# Antibody Fv variants against an Actinomadura Asp23/Gls24 family protein

The target is an Asp23/Gls24 family envelope stress response protein from Actinomadura.

Target sequence: MTGPAHADEAERIAEAALACPDVPALTAGPHARIVTYRVGLPLPGVAVHPDRIEVGIVARRARPFAETAEDVRRRLRPLARDLPIDIMIGDVE

Starting Fv, numbered sequentially along each chain: VH: EVQLVQSGAEVKKPGSSVKVSCKASGYTFTYGMIHWVRQAPGQGLEWIGEIDTYDGSPKYNQKFKDRATLTVDKSTSTAYMELSSLRSEDTAVYYCARLDYIKGGLVPEVWGQGTLVTVSS VL: DIQMTQSPSSVSASVGDRVTITCKASQSIDDFLAWYQQKPGKSPKLLIYKANNLQSGVPSRFSDSGSGTDFTLTISSLQPEDFATYFCQQDYSLPWTFGGGTKVEIK

Backbone model:
């Protein structure tokens, strides 16, 4: 369960994900489950779990989607400490 | 203050190996990546590879993958680049660099002072 | 690999001149371009990242323009401390690749 204690971590991850090539936006996914709740508005597209980090991305049709997802995982690795990172492509442009 | 301090200059013979160290301080070593870049005299910069300092996973420029070995020692906060089968063309200043996760991109902000490796017969 | 072609290779200019340096990528790199300054015997110094983002502490006389494949670094009024070699770098994809450099010399 994500809570306010993870909000700062999730915000850094979201900012880094949006800085990646061919990621114009984040998404909570088709069932709106990839979300971090915080004071104020929820942060869609990042969920920090006890055992993993989930990131939902919108991928631009500039590269094979698997390549974009792997690049995002690589760039986010330093922010994730020792948790695995699951990238979901939840939408395309 | 974030610093990367590299080992001193080396003179090597063709066919030998060199191992350059890069000691990090001023941040949590395992929360980053270290990149290695070289610059031959009077020439531009060439990326050798990167290493995840948490789990030691490297990625290499294809040009160097058969000769370069990147490693880390978490207990000393030190990254290493070893280049084997040295040739005269490997004469260069070798830099380590740490990425800063600044808004808008991942670019190296902090560089080591450089290590001159001279390969001569 | 994405090739970065930088021109000119050198330029002689006077203090106060406007200097422009171009960098071309062999394919679109969107705005994932950085510019570095390097003085003799020193490590590269980041000037501009993700095109148009001036690094903290860098004078406002440095700017860039462009996106996609064609980029330009501009020094609006050259100062004595600007004599150096300038490199572009793409960070769109690995391997990182750099332009060949432009040496800016005083006339």
């Amino acid at each position: 369960m994500t809570g306010p204690a993870h909000a700062d971590e999730a915000e850094r991850i979201a900012e880094a994900a949006l800085a990646c090539p061919d990621v114009p936006a984040l998404t909570a996914g088709p069932h709106a489950r990839i979300v971090t709740y915080r004071v104020g508005l929820p942060l869609p597209g990042v969920a920090v779990h006890p055992d993993r980090i989930e990131v939902g991305i919108v991928a631009r049709r500039a590269r094979p989607f698997a390549e974009t997802a792997e690049d995002v995982r690589r760039r986010l690795r330093p922010l994730a400490r020792d948790l695995p990172i699951d990238i979901m492509i939840g939408d395309v442009e | 203050e974030v610093q990367l301090v590299q080992s001193g200059a080396e003179v090597k013979k063709p066919g030998s190996s060199v191992k350059v160290s890069c000691k990090a301080s001023g941040y949590t070593f395992t929360y980053g990546m270290i990149h290695w870049v070289r610059q031959a005299p009077g020439q531009g910069l060439e990326w050798i590879g990167e290493i995840d300092t948490y789990d030691g996973s490297p990625k290499y420029n294809q040009k160097f993958k058969d000769r370069a070995t990147l490693t880390v020692d978490k207990s000393t906060s030190t990254a290493y680049m070893e280049l084997s089968s040295l040739r005269s063309e490997d004469t260069a200043v070798y830099y380590c660099a740490r990425l800063d996760y600044i808004k808008g991109g991942l670019v190296p902000e902090v560089w080591g002072q450089g290590t001159l490796v001279t390969v001569s017969s | 690999d994405i090739q970065m072609t930088q021109s000119p290779s050198s330029v002689s200019a006077s203090v106060g001149d406007r200097v422009t340096i171009t960098c071309k990528a062999s394919q679109s790199i969107d705005d994932f371009l950085a510019w570095y300054q390097q003085k003799p015997g020193k490590s590269p110094k980041l000037l501009i990242y993700k095109a148009n983002n001036l690094q903290s502490g860098v004078p406002s006389r440095f700017s860039d323009s462009g996106s996609g494949t064609d980029f330009t670094l501009t020094i609006s009024s050259l100062q004595p401390e600007d004599f150096a070699t300038y490199f572009c770098q793409q960070d769109y994809s690995l391997p990182w690749t750099f332009g060949g450099g432009t040496k800016v010399e005083i006339k």

All structures and outcomes below are predictions from a structural model, plausible but not verified by measurement.

Round 1. The substitution is Y to Q at heavy position 31, in CDR-H1, where the tyrosine rests against target R81. The variant is predicted to bind better and becomes the best design so far. Glutamine keeps the contact with R81, while heavy Y101 moves from target P78 to A16 and heavy L106 picks up P78. A flexible polar side chain seems sufficient beside this arginine, and it may let CDR-H3 settle differently.

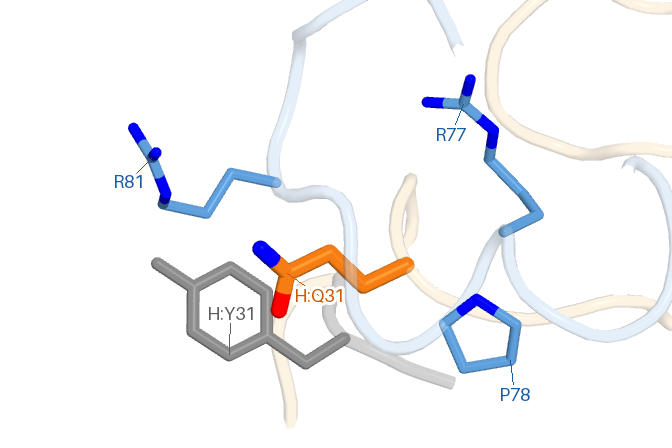
Y to Q at heavy position 31 near target R77, P78 and R81, with the old side chain in gray, the new one in orange and target residues in blue. Dashes in these pictures mark polar contacts in a single prediction; only those that persist from model to model count as bonds in the text.

Round 2. CDR-L3 takes Y to L at light position 92. The tyrosine lies against target loop residues P21 and D22 and forms a hydrogen bond with D22. This design ranks far lower and is dropped. The model cannot place it reliably, so its contacts are unknown. Leucine has neither a flat ring to lay against the proline nor a hydroxyl for the aspartate, and either loss could matter.

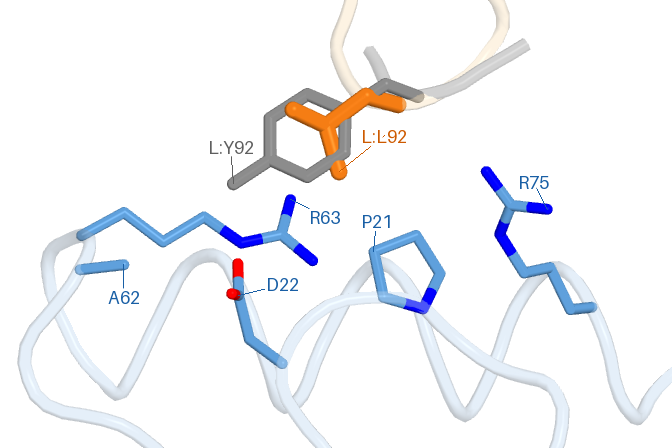
Y to L at light position 92, with target P21, D22, A62, R63 and R75.

Round 3. The heavy chain receives E to W at position 50 and Y to E at position 54, both in CDR-H2, and L to E at position 106 in CDR-H3. Heavy E50 forms a salt bridge with target R74, heavy Y54 touches target R77 and D82, and heavy L106 touches target R75 and P78. Predicted binding is far worse, and none of the three is kept. No dependable pose emerges. The set removes a charge pair, puts an acid near target D82 and charges a hydrophobic contact, but these effects cannot be separated.

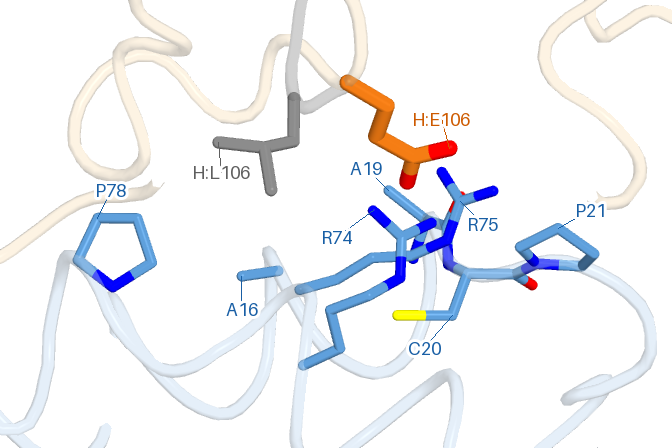
L to E at heavy position 106, laid onto the earlier design's pose, with target residues including R74, R75 and P78.

Round 4. This round combines L to I at heavy position 106, F to G at light position 32 in CDR-L1, and L to E at light position 94 in CDR-L3. Heavy L106 meets target R75 and P78, light F32 covers target A19, C20 and P21, and light L94 leans on target R74. The combination ranks far lower and is discarded. Its position on the target is uncertain. Glycine would leave the patch under the phenylalanine bare, though the other substitutions may also contribute.

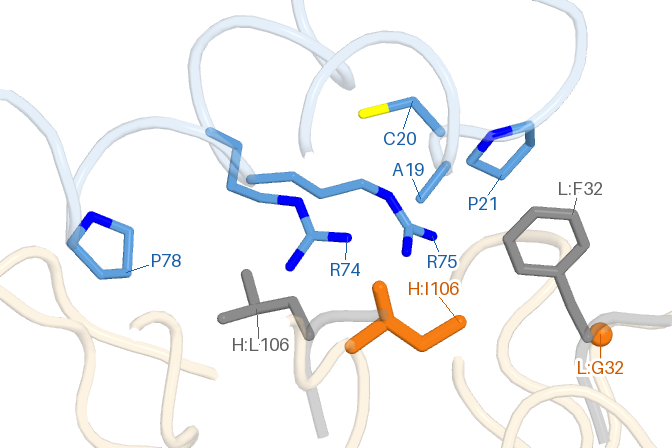
L to I at heavy position 106 and F to G at light position 32, laid onto the earlier design's pose, with target A19, C20, P21, R74, R75 and P78.

Round 5. The single substitution is L to F at light position 94, whose leucine contacts target R74. The ranking is about the same, so leucine stays. Phenylalanine also lies against R74. Elsewhere, heavy D52 gains a salt bridge with target R73 and heavy Y54 reaches target L83 and P84, without evident benefit. Either hydrophobic side chain appears able to cover the nonpolar part of the arginine.

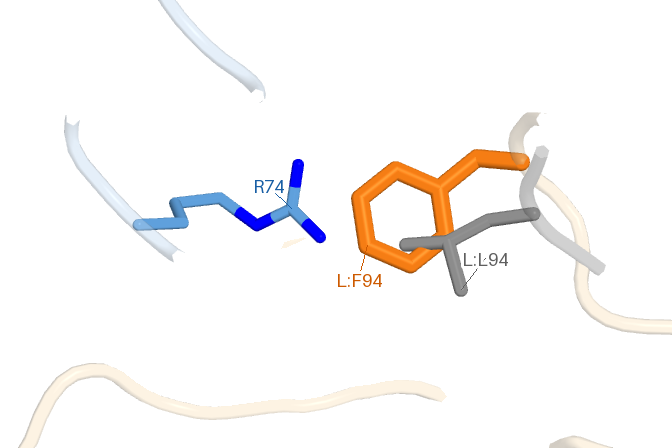
L to F at light position 94, with target R74.

Round 6. Y to H at light position 92 replaces the tyrosine that touches target P21 and hydrogen-bonds to target D22. The result is predicted to bind far worse and is not kept. There is no trustworthy pose to inspect. Histidine is aromatic and can form hydrogen bonds, but it is shorter and more polar, so it probably cannot both cover the proline and reach the aspartate.

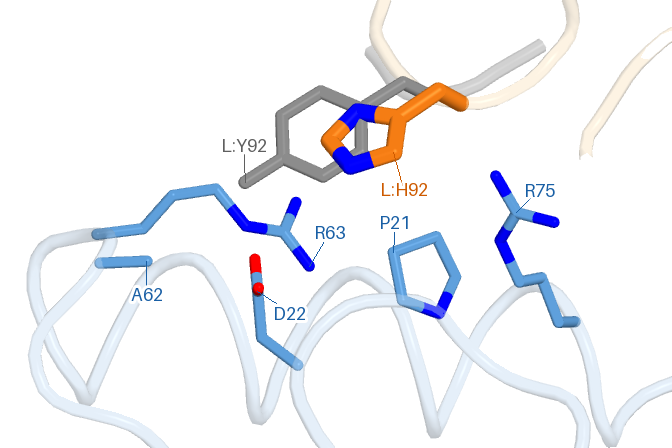
Y to H at light position 92, with target P21, D22, A62, R63 and R75.

Round 7. The substitution is S to R at light position 93, a CDR-L3 serine with no consistent target contact. It ranks higher and joins heavy Q31 in the best design so far. The arginine lies along target R63 and E67 and forms a salt bridge with E67. Heavy D52 also gains salt bridges with target R73 and R77, and heavy Y54 touches target L83. The likely reason is that a long, positive side chain reaches an acid on the target helix that serine cannot.

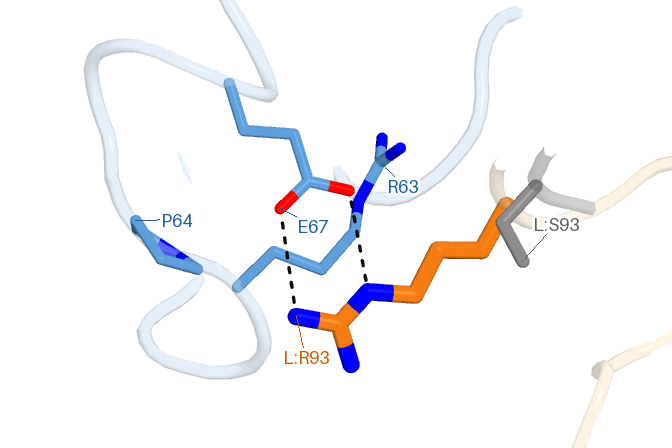
S to R at light position 93, with target R63, P64 and E67.

Round 8. CDR-H3 takes G to T at heavy position 105, where the glycine makes no lasting contact with the target. Predicted binding is essentially unchanged, and the best design so far stays as it is. The threonine only grazes target A19. There seems to be room for a small side chain here, but little for it to hold.

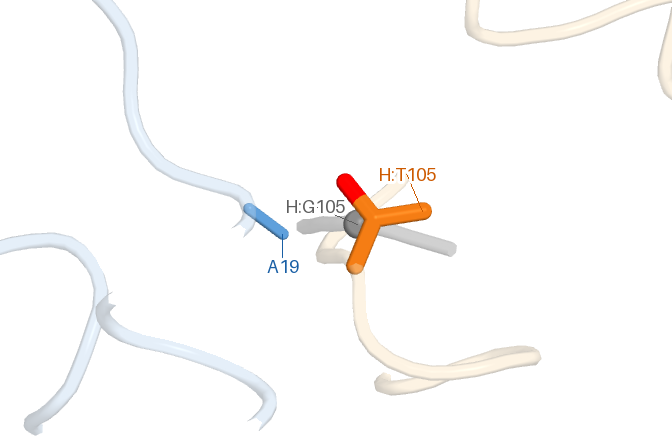
G to T at heavy position 105, with target A19.

Round 9. The heavy chain receives G to A at position 32 in CDR-H1, P to T at position 58 in CDR-H2, and G to T at position 105. Heavy G32 just brushes target R77, and the other two have no regular target contact. The variant ranks far lower and is set aside. The model finds no settled pose, and the old contacts do not explain the drop. Glycine and proline both strongly influence backbone shape, so an altered loop conformation is one possibility.

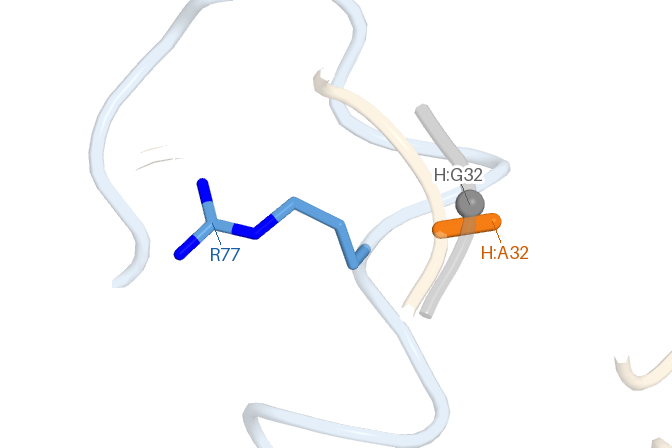
G to A at heavy position 32, with target R77.

Round 10. G to A at heavy position 32 and G to T at heavy position 105 now come with E to L at heavy position 109, in CDR-H3. Of the old residues, only G32 has even a faint steady contact, with target R77. This set is predicted to bind better, and all three substitutions are carried forward. Heavy T105 grazes target A19, while heavy A32 and L109 have no consistent contact. The pose shifts: heavy M33 moves from target R74 to P78, heavy Y54 moves from target R77 to R81, and heavy D52 settles against target R77 while losing its bridge to R73. The benefit therefore looks indirect, and no single substitution can be credited. The contrast with round 9 suggests that losing heavy P58 is costly, that heavy L109 helps, or both.

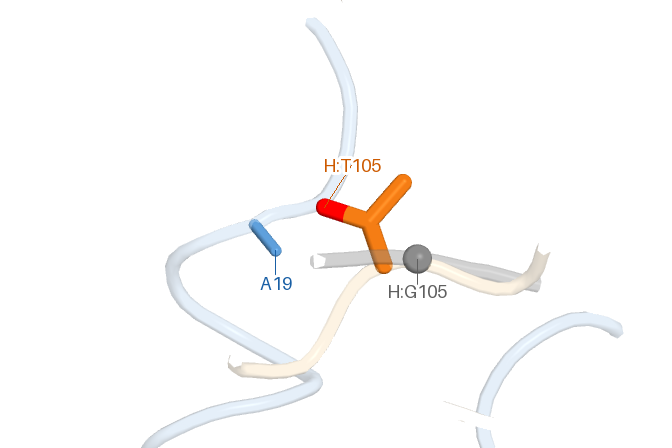
G to T at heavy position 105, shown beside target A19.

Round 11. Y to L at light position 92 is made in the updated design. Here the tyrosine touches target P21, D22 and R63, hydrogen-bonds to D22, and has a backbone hydrogen bond with target R75. The variant ranks lower, so tyrosine stays. Leucine retains only P21 and the backbone bond. Light R93 loses its contact with target R63 and its bridge to E67, and light D30 ends up near the similarly charged target D22. The tyrosine may help position its neighbors as well as engage the target itself.

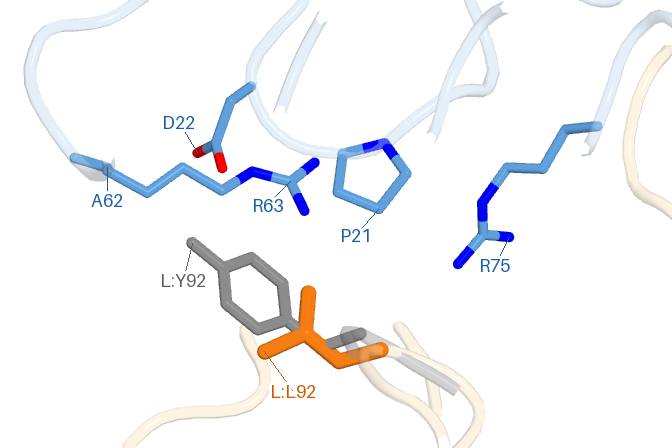
Y to L at light position 92, among target P21, D22, A62, R63 and R75.

Round 12. The substitution is K to R at heavy position 59, a CDR-H2 lysine that rests on target R74. It ranks about level with the best design so far and is not adopted. Arginine keeps that contact and adds a salt bridge with target E70, but its positive charge also sits close to R74. The attraction and repulsion plausibly cancel.

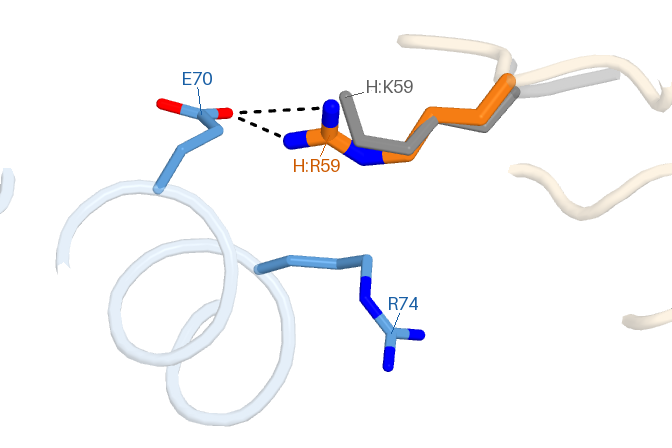
K to R at heavy position 59, with target E70 and R74.

Round 13. Y to F at light position 92 removes the hydroxyl from the tyrosine that contacts target P21, D22 and R63. The design is predicted to bind worse and is dropped. Phenylalanine keeps P21 and the backbone bond with target R75, but loses D22 and R63. Light R93 switches its salt bridge from target E67 to D22 and comes near the positive charge of R63. A ring alone is apparently not enough, which points to the hydrogen bond from the hydroxyl to D22.

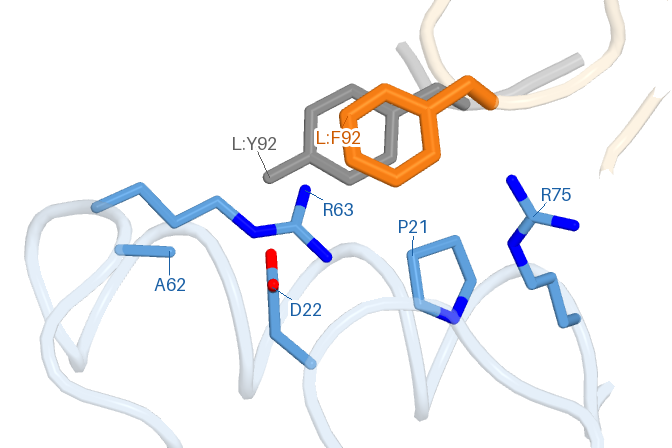
Y to F at light position 92, with target P21, D22, A62, R63 and R75.

Round 14. This round combines Y to D at heavy position 54, L to M at heavy position 106 and Y to T at light position 92. Heavy Y54 lies against target R81 and D82, heavy L106 against target R75, and light Y92 against target P21, D22 and R63. The ranking falls far lower, and nothing is kept. Heavy D54 bridges to target R77 but sits near the acidic D82, heavy M106 still meets target R75, and light T92 only skims the surface. Light R93 again trades target E67 for D22. Losing both tyrosines probably outweighs the new charge pairs, although each substitution's share is unknown.

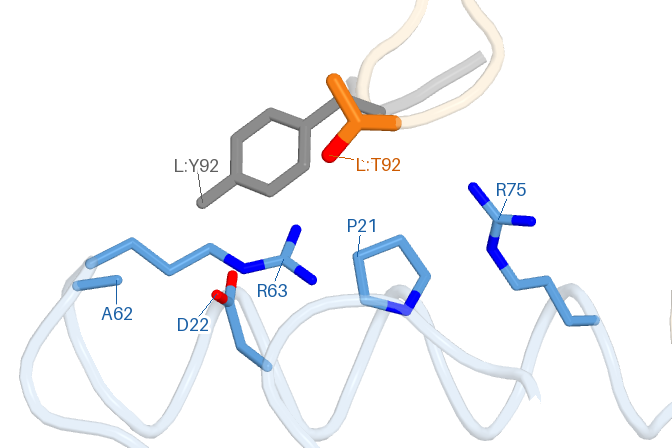
Y to T at light position 92, with target P21, D22, A62, R63 and R75.

Round 15. L to R at light position 94 replaces the leucine beside target R74. Predicted binding is worse, and leucine is retained. The arginine leaves R74 and forms a salt bridge with target D71, but it also approaches the positive R75. The pose shifts, with heavy E50 no longer lying against target R74 and heavy Y54 leaving target R81. On this arginine-rich stretch of helix, a neutral hydrophobic contact seems preferable to another positive charge.

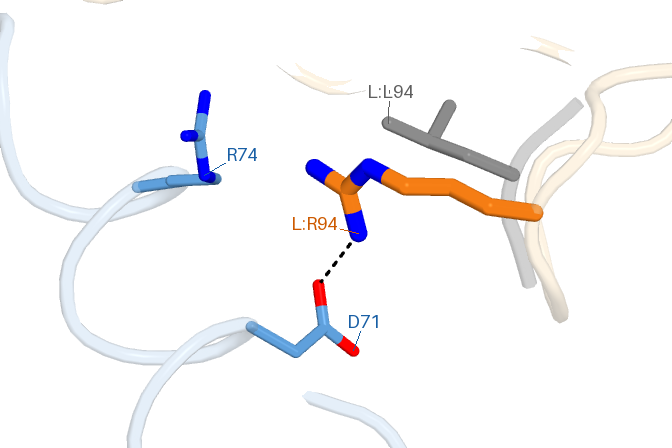
L to R at light position 94, with target D71 and R74.

Round 16. The substitutions are L to D at heavy position 106, F to M at light position 32 and R to N at light position 93. Heavy L106 touches target R75, light F32 covers target A19 through P21, and light R93 touches target R63 and bridges to E67. The variant ranks far lower and is discarded. It cannot be placed on the target with confidence. Removing a hydrophobic contact, an aromatic ring and a salt bridge together may loosen several parts of the interface, and no one change is isolated.

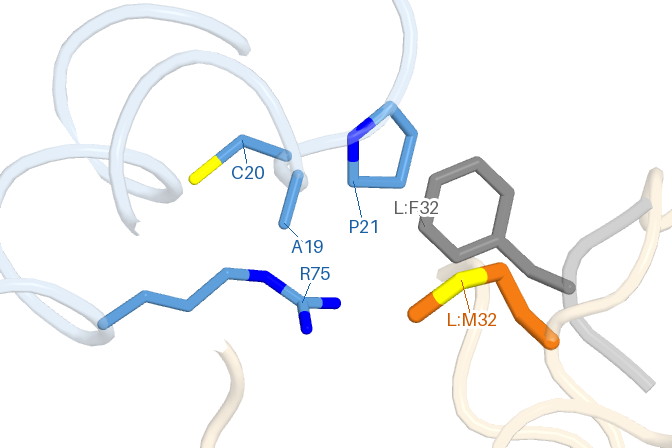
F to M at light position 32, with target A19, C20, P21 and R75.

Round 17. CDR-H3 takes Y to V at heavy position 101. The tyrosine sits against target helix residues A16, P78 and L79 and hydrogen-bonds to the backbone of target R75. With valine the design is predicted to bind worse, so it is not kept. Valine holds P78 and L79 but loses A16 and the hydrogen bond, and heavy D52 loses its bridge to target R77. The side chain is probably too short to span the site, and it has no hydroxyl.

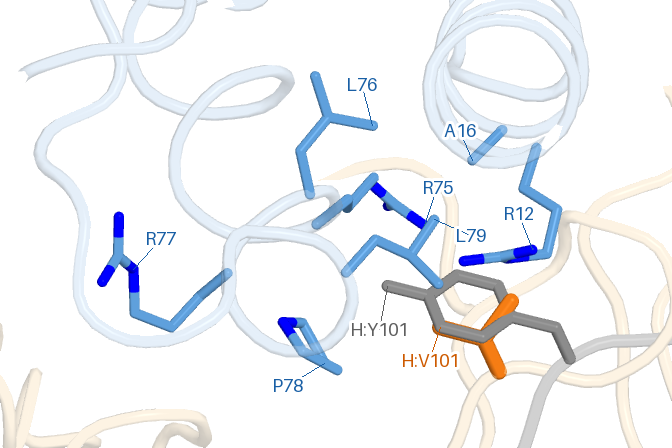
Y to V at heavy position 101, with target R12, A16 and R75 through L79.

Round 18. Y to W at heavy position 101 replaces the same tyrosine, with its contacts to target A16, P78, L79 and the R75 backbone. This variant ranks far lower, and tyrosine stays. Tryptophan touches A16 and L79 but loses P78 and the hydrogen bond, while heavy M33 slips from target P78 to R74. Taken with round 17, this suggests a site suited to tyrosine's size and hydroxyl, where extra bulk is harder to accommodate than a gap.

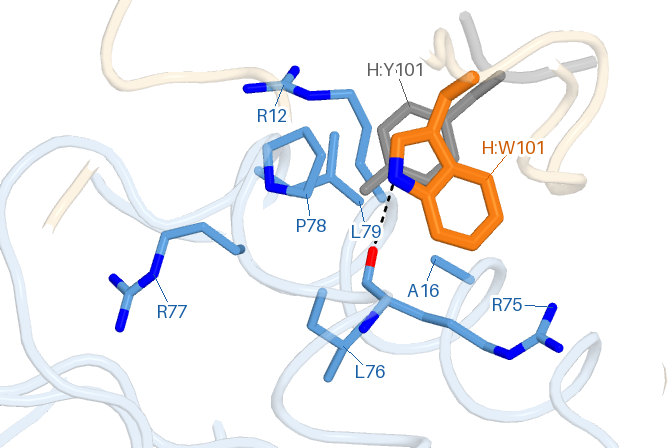
Y to W at heavy position 101, with target R12, A16 and R75 through L79.

The best design overall is the one from round 10, which is predicted to bind far better than the start and has a confidently modelled interface. Its heavy chain carries Y to Q at position 31, G to A at position 32, G to T at position 105 and E to L at position 109. Its light chain carries S to R at position 93.

Final Fv: VH: EVQLVQSGAEVKKPGSSVKVSCKASGYTFTQAMIHWVRQAPGQGLEWIGEIDTYDGSPKYNQKFKDRATLTVDKSTSTAYMELSSLRSEDTAVYYCARLDYIKGTLVPLVWGQGTLVTVSS VL: DIQMTQSPSSVSASVGDRVTITCKASQSIDDFLAWYQQKPGKSPKLLIYKANNLQSGVPSRFSDSGSGTDFTLTISSLQPEDFATYFCQQDYRLPWTFGGGTKVEIK

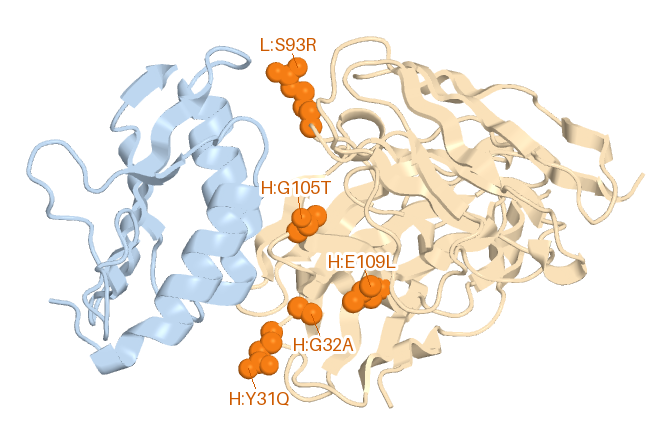
The whole final complex, with the target in pale blue, the binder in pale orange and the side chains that differ from the start as orange spheres.

Against this target, the predictions most clearly favor tyrosine at light position 92 and heavy position 101. The first covers target P21 and hydrogen-bonds to D22, and the second spans target A16, P78 and L79 and hydrogen-bonds to the R75 backbone. They also favor arginine at light position 93 to reach target E67, leucine or phenylalanine at light position 94 against target R74, and glutamine over tyrosine at heavy position 31. Heavy A32, T105 and L109 are favored as a set, with heavy P58 left in place.

The rest of the modelled interface pairs acids with the target's arginines: heavy E50 with R74, heavy D52 with R77, light D30 with R60 and light D91 with R75. Hydrophobic and aromatic side chains fill in around them, with light F32 on target A19 through P21, heavy M33 on target P78, heavy L106 on target R75 and heavy Y54 on target R81 and D82. None of these binder positions is varied alone, so their individual needs are less certain.

The predictions argue against shortening light Y92 or heavy Y101, removing their hydroxyls, or enlarging heavy Y101. They also give no reward for a new salt bridge that brings a positive side chain up against target R74 or R75.